# RloB Family Protein and a Nanobody Binder: Mutations One at a Time

The target is an RloB family protein from Ruminobacter, possibly one domain of it: MYSFNTITSVPCFEYWFLLHFEYTTKSFHSASAVISDLKKHIPAYSKNNMRIFDTLNARLQIAIQNAEKANESAQKAGTDNPSTKVVDLVNYLLNLKK

The starting design is a nanobody, numbered here straight along its chain: QVQLQESGGGLVQPGGSLRLSCTASESDSMIIVMGWYRQISGKERELVARILFLLGRIDYSDSVKGRFTITRDNTKNTVYLQMNSLKRGDTAVYYCNAKDAGYDYIAAIWGQGTQVTVSS

Every structure and every outcome below is computed by a prediction model, and none has been tested at the bench.

## Leu55Phe

Is the Leu55Phe mutant likely to gain or lose affinity for the target? It is predicted to lose affinity, by a large margin, so the starting design remains the current lead. Leu55 sits in CDR2, where it packs against the target's Val90, Leu93 and Leu94. With Phe there, the model finds no placement it can trust, so the new contacts can't be read. One inference is that the larger, flat ring fits poorly among these aliphatic side chains.

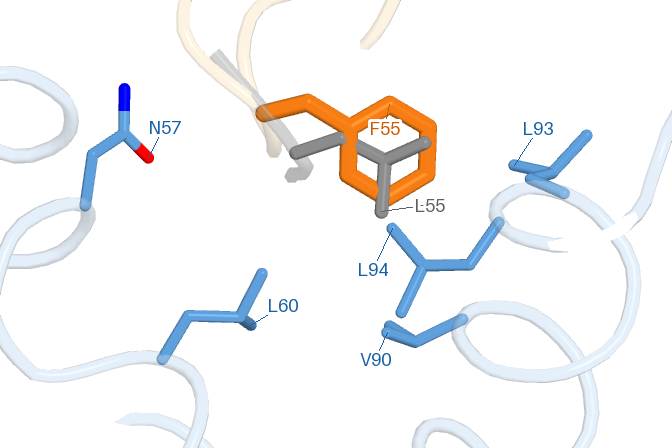
Leu55Phe with target residues Val90, Leu93 and Leu94; the old side chain is gray, the new one orange and the target's residues blue. These views use one predicted model apiece and draw its polar contacts as dashes; only those that persist from model to model count as bonds in the text.

## Gly56Tyr

If Gly56Tyr were made, would binding to the target suffer? Yes, binding is predicted to be worse, and the mutation is not kept. Gly56, in CDR2, makes only slight contact with the target's Asn57. Tyr56 does far more: it hydrogen-bonds to the target's Trp16 and His20 and packs on Phe17, His20, Phe53, Leu56 and Asn57. But the binder now sits differently on the target. Probably the added bulk can't be fitted into the original arrangement, and the new contacts don't make up for the change.

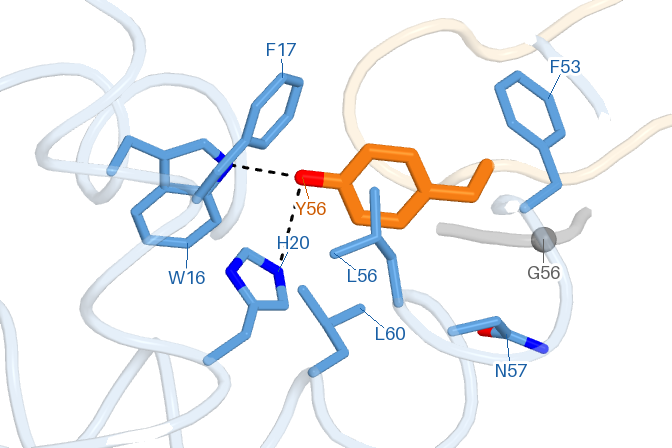
Gly56Tyr with target residues Trp16, Phe17, His20, Phe53 and Asn57.

## Tyr105Phe

Does Tyr105Phe make the binder–target association less stable? No, the predicted stability is about the same, and the current lead stays unchanged. Tyr105 is in CDR3 and packs on the target's Asn5. Phe105 does the same without the hydroxyl, which suggests that this group matters little here. Elsewhere, the backbones of the binder's Phe53 and Leu54 each gain a hydrogen bond to the target's Asn57, with no visible benefit to the ranking.

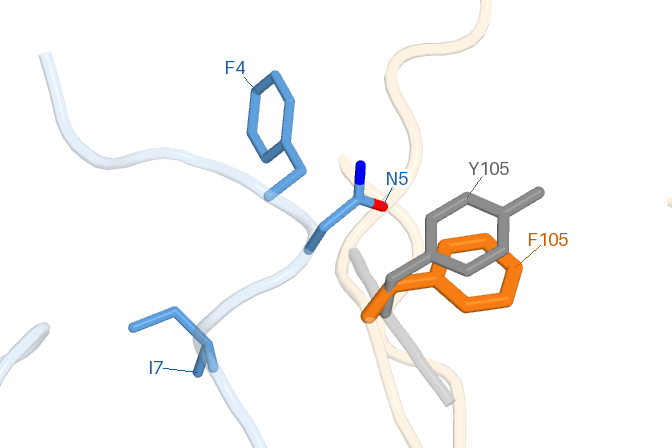
Tyr105Phe with target residues Phe4, Asn5 and Ile7.

## Leu54Lys

Is the Leu54Lys mutant likely to gain or lose affinity? A large loss is predicted, and Leu54 stays. This CDR2 residue packs on the target's Val86 and Val90, both greasy side chains. For the Lys54 mutant the model offers no reliable pose, so there are no new contacts to compare. The likely problem is polarity: a charged amine gains nothing from hydrophobic neighbors and pays a price for losing water.

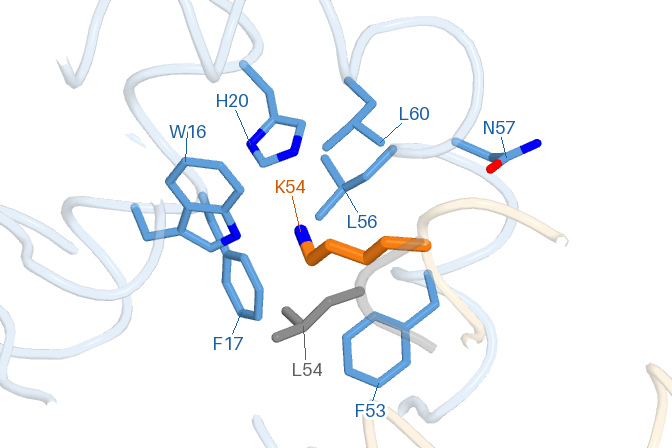
Leu54Lys with target residues Trp16, Phe17, His20, Phe53 and Asn57.

## Leu54Gly

If Leu54Gly were made, would binding suffer? Yes, severely, according to the prediction, and the current lead again keeps Leu54. The contacts at stake are the same, with the target's Val86 and Val90. Gly brings no charge, but it has no side chain to cover them either, and once more the model settles on no dependable pose. Taken with the Lys mutant, this suggests that the position needs a side chain that is both sizeable and hydrophobic.

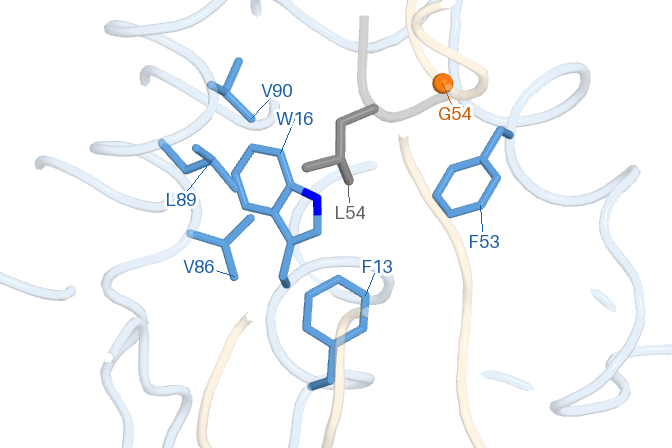
Leu54Gly with target residues Phe13, Trp16, Val86, Leu89 and Val90.

## Arg57Ile

Does Arg57Ile make the association less stable? Yes, it is predicted to be less stable, and Arg57 is retained. From CDR2, the Arg57 side chain hydrogen-bonds to the backbone of the target's Leu93. It also packs on the target's Lys98, although the two carry like charges. Ile57 packs on the target's Lys97 instead, while the binder's Leu54 gains contact with the target's Phe13. Ile can't form a side-chain hydrogen bond, and that loss probably outweighs any relief from the nearby like charge.

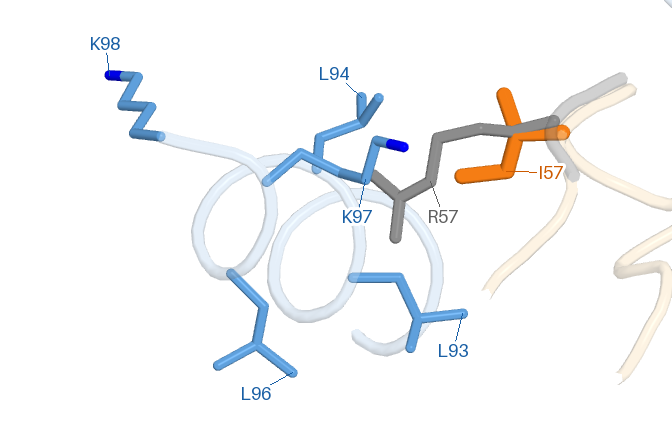
Arg57Ile with target residues Leu93, Lys97 and Lys98.

## Ala107His

Is the Ala107His mutant likely to gain or lose affinity? Likely neither: predicted affinity holds at about the same level, and the mutation is not carried forward. Ala107, late in CDR3, only grazes the target's Asn5. His107 is larger and more polar, yet it finds no lasting contact with the target. The position seems to lie at the margin of the interface, where a change of side chain has little to act on.

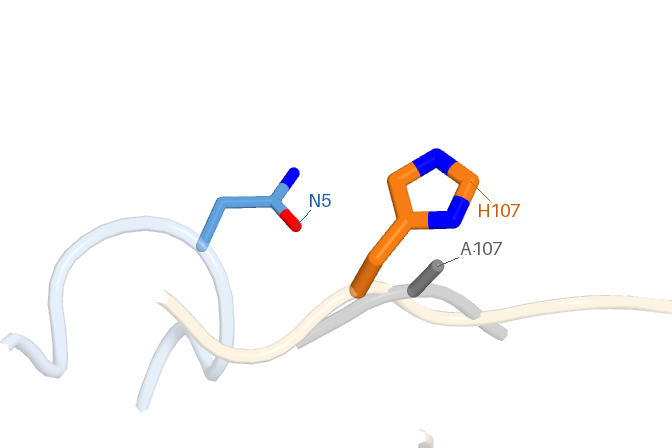
Ala107His with target residue Asn5.

## Met30Ile

If Met30Ile were made, would binding suffer? No, binding is predicted to improve, and Ile30 becomes part of the current lead. Met30, in CDR1, packs on the target's Phe13, Phe17 and Lys47, and Ile30 packs on the same three. Around it, the binder's Glu26 gains contact with the target's Asn48 and Leu54 with Phe13, while Asn77 loses Met50. Since the local contacts match, a plausible reason is that a branched side chain, stiffer than Met, gives up less freedom on binding.

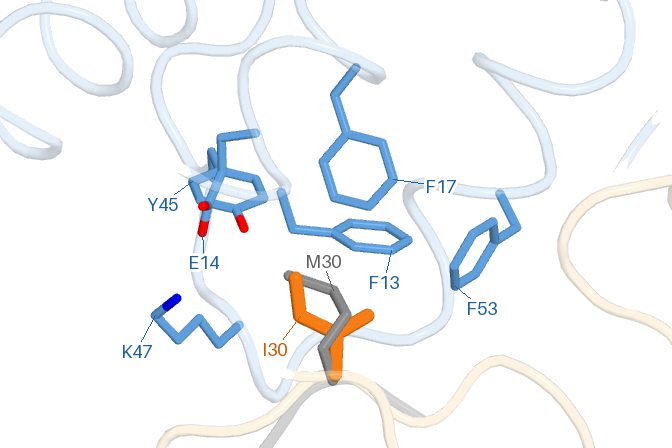
Met30Ile with target residues Phe13, Phe17 and Lys47.

## Asp104Pro

Does Asp104Pro make the association less stable? No, it is predicted to become more stable, and Pro104 joins Ile30 in the current lead. Asp104, in CDR3, packs on the target's Thr8, whereas Pro104 has only light contact with Ile7 and Thr8. Elsewhere the changes are mixed. The binder's Leu54 reaches the target's Trp16 but leaves Phe13, and the hydrogen bond to Asn48 passes from the backbone of Ser27 to that of Ser29. The direct contacts don't explain the gain; proline's stiffening of the loop may.

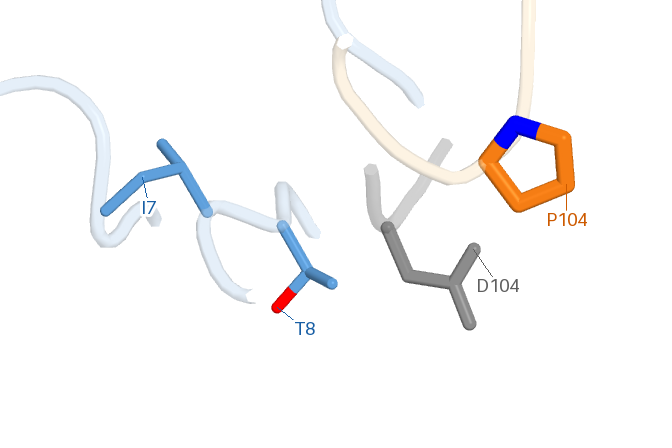
Asp104Pro with target residues Ile7 and Thr8.

## Ile106Leu

Is the Ile106Leu mutant likely to gain or lose affinity? It is predicted to lose a great deal, so Ile106 stays. In the current lead this CDR3 residue packs on the target's Phe4 and Ile7 and shares a backbone-to-backbone hydrogen bond with Phe4. Leu106 loses that bond and touches Phe4, Ile7 and Leu89 only lightly. The two side chains are equally greasy and equal in size, so the difference probably lies in shape: Leu branches one carbon farther out.

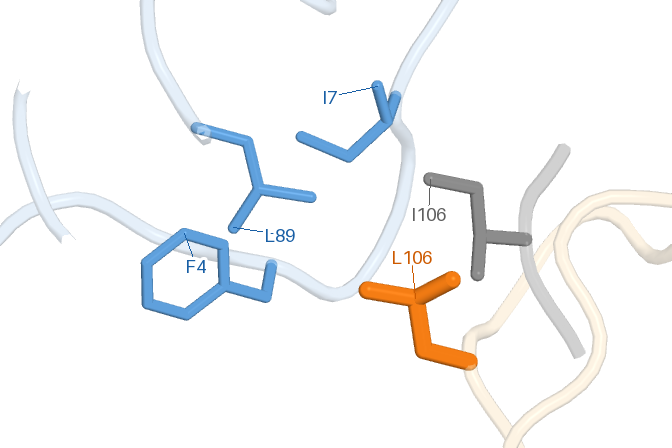
Ile106Leu with target residues Phe4, Ile7 and Leu89.

## Tyr105Gly

If Tyr105Gly were made, would binding suffer? No, it is predicted to hold steady, and the current lead keeps Tyr105. The Tyr ring packs on the target's Asn5. Gly105 leaves only faint contact with Phe4, Asn5, Ile7 and Thr8. Losing a whole side chain at so little predicted cost suggests that the packing on Asn5 contributes little, in keeping with the earlier Phe mutant.

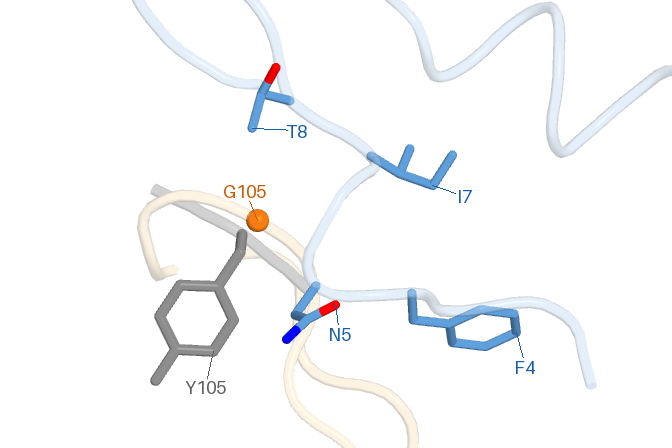
Tyr105Gly with target residues Phe4, Asn5, Ile7 and Thr8.

## Ala101Val

Does Ala101Val make the association less stable? Yes, the model expects it to be less stable, and Ala101 is kept. Ala101, in CDR3, packs on the target's Phe13, and so does Val101. The losses are elsewhere: the Ser29 backbone bond to the target's Asn48, the contact of Leu54 with Trp16, and that of Tyr105 with Asn5. Even two extra methyl groups may be more than this spot can take without disturbing its surroundings.

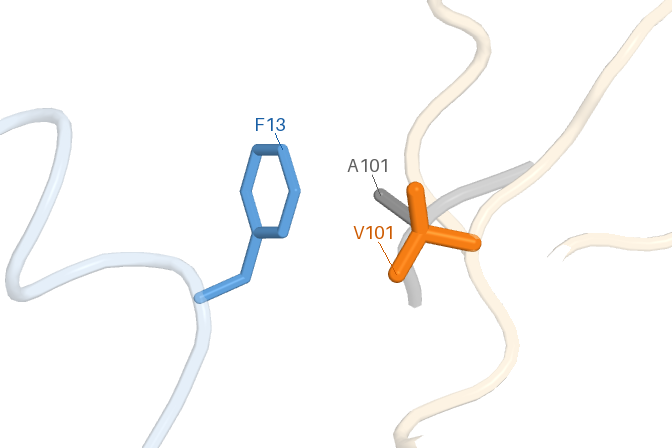
Ala101Val with target residue Phe13.

## Ala101Trp

Is the Ala101Trp mutant likely to gain or lose affinity? A large loss is predicted, and the current lead is unchanged. Trp101 packs on the target's Ile7, Ser9, Phe13 and Val86, many more partners than Ala101 has. Tyr103 and Pro104 of the binder gain contacts too. In exchange, the Ser29 backbone bond to Asn48, the packing of Leu54 on Trp16 and that of Lys99 on Phe4 all disappear. As with Val, the likely trouble is size, here in a more extreme form.

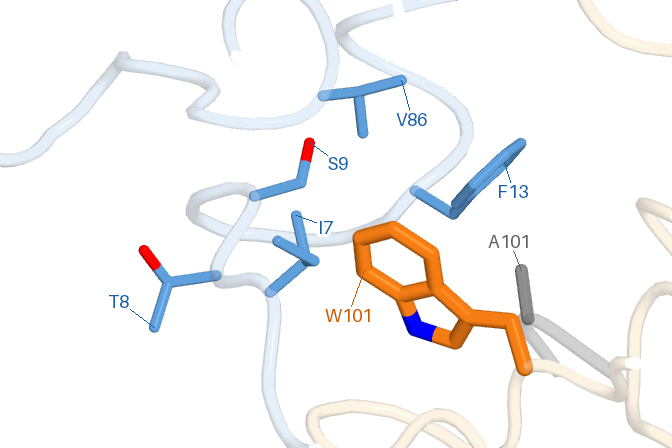
Ala101Trp with target residues Ile7, Ser9, Phe13 and Val86.

## Ile30Leu

If Ile30Leu were made, would binding suffer? No, it is predicted to stay about the same, and Ile30 remains in the current lead. Leu30 packs on the target's Phe13, Phe17 and Lys47, just as Ile30 does. Nearby, the binder's Val33 gains contact with the target's Phe4, while the Ser29 backbone bond to Asn48 and the contact of Leu54 with Val86 are lost. Both residues are branched hydrocarbons, so this patch probably accepts either.

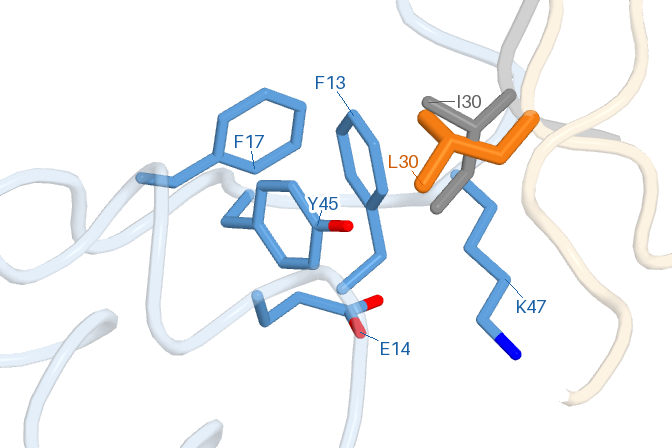
Ile30Leu with target residues Phe13, Phe17 and Lys47.

## Phe53Leu

Does Phe53Leu make the association less stable? No, predicted stability is about the same, and Phe53 stays. This CDR2 residue packs on the target's Met50 and Phe53. Leu53 keeps both contacts, and its backbone gains a hydrogen bond to the target's Asn57. Glu26, Asn74 and Asn77 of the binder gain hydrogen bonds as well, yet the ranking hardly moves. The patch seems to need a hydrophobic side chain more than an aromatic one.

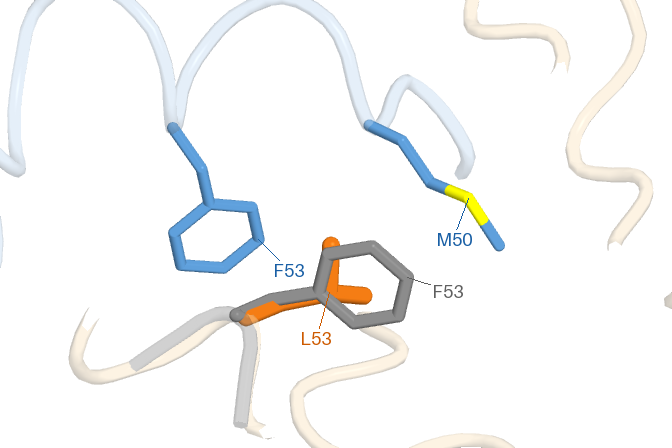
Phe53Leu with target residues Met50 and Phe53.

## Val33Ile

Is the Val33Ile mutant likely to gain or lose affinity? It is predicted to gain, and Ile33 joins Ile30 and Pro104 in the current lead. Val33, in CDR1, barely reaches the target's Phe4. Ile33 packs on it properly. The extra carbon probably buries a little more hydrophobic surface against the ring.

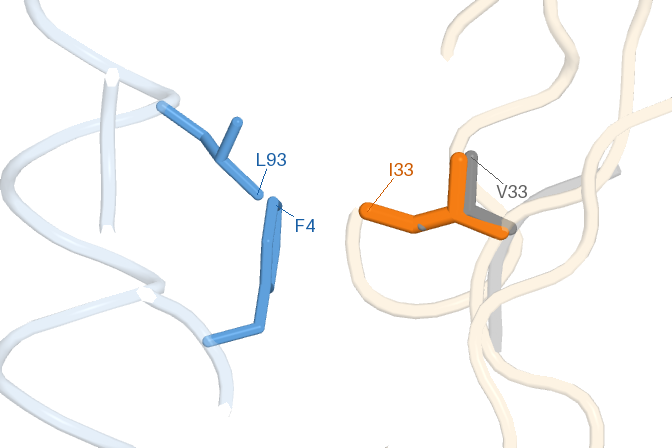
Val33Ile with target residues Phe4 and Leu93.

## Ile106Tyr

If Ile106Tyr were made, would binding suffer? Yes, and badly, by the model's reckoning, so Ile106 stays. Ile106 now packs on the target's Phe4 and Ile7 and shares a backbone-to-backbone hydrogen bond with Ile7. Tyr106 keeps only a slight touch on Phe4. Ile33 also loses its contact with Phe4, and Leu54 its contact with Trp16. Arg72 gains a hydrogen bond to the backbone of Met50, which doesn't compensate. Tyr is probably too large and too polar for this spot.

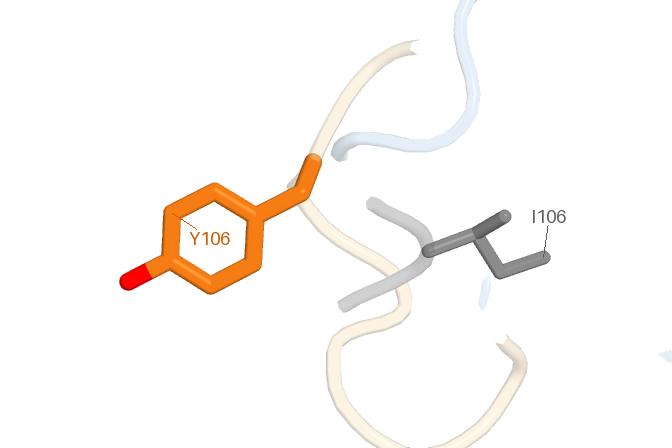
Ile106Tyr, with the old binder laid onto the new pose; no target residue is close enough to be drawn.

## Tyr105Arg

Does Tyr105Arg make the association less stable? No, it is predicted to be about as stable as before, and Tyr105 stays in the current lead. Arg105 packs on the target's Asn5, as Tyr105 does. Phe, Gly and now Arg all rank level with Tyr here, so the position appears largely indifferent to size, charge and aromaticity.

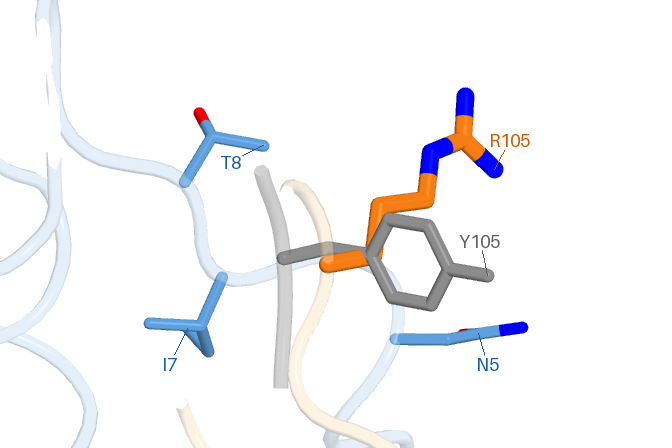
Tyr105Arg with target residues Asn5, Ile7 and Thr8.

## The Final Design

The best design overall carries Met30Ile/Asp104Pro/Val33Ile, and its binding is predicted to be far better than that of the starting design: QVQLQESGGGLVQPGGSLRLSCTASESDSIIIIMGWYRQISGKERELVARILFLLGRIDYSDSVKGRFTITRDNTKNTVYLQMNSLKRGDTAVYYCNAKDAGYPYIAAIWGQGTQVTVSS

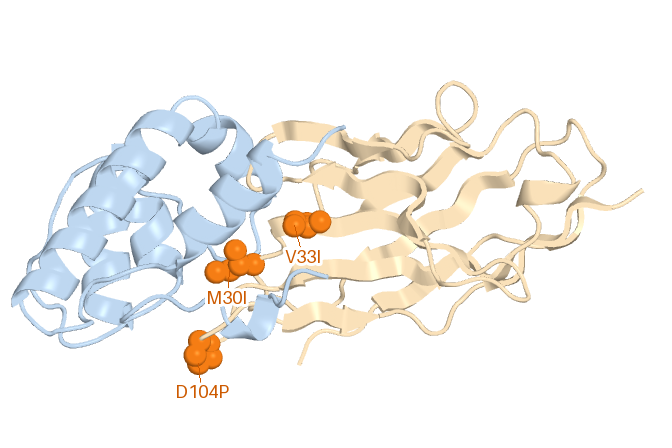
The whole final complex, with the target pale blue, the binder pale orange and the side chains that differ from the start shown as orange spheres.

## What This Target Wants from a Binder

The predictions favor a mostly hydrophobic surface with a few polar anchors. In CDR2, Leu54 and Leu55 cover the target's Trp16, Val86, Leu89, Val90, Leu93 and Leu94. Position 54 calls for a sizeable greasy side chain, since both Lys and Gly fail badly in the model. At 55, Leu is favored over Phe. Position 53 accepts Phe or Leu.

In CDR1, a branched aliphatic residue suits position 30, against Phe13, Phe17 and Lys47, and Ile is favored over Val at 33, against Phe4. In CDR3, Ile106 is the exacting one: neither Leu nor Tyr replaces it. Ala101 should stay small, because Val is predicted to be worse and Trp much worse. Pro is favored over Asp at 104, though the contacts don't show why.

Among the polar anchors, Arg57 is worth keeping for its hydrogen bond to the backbone of Leu93. Arg72 forms a salt bridge with the target's Asp54, but no mutation tests it. Positions 105 and 107 offer little leverage with the residues tried.

The predictions advise against charge or a gap at 54, and against added bulk at 56 or 101. They also carry a general warning: Gly56Tyr and Ala101Trp both gain contacts at the mutated residue and still rank lower, so a longer list of contacts is no guarantee of a better binder.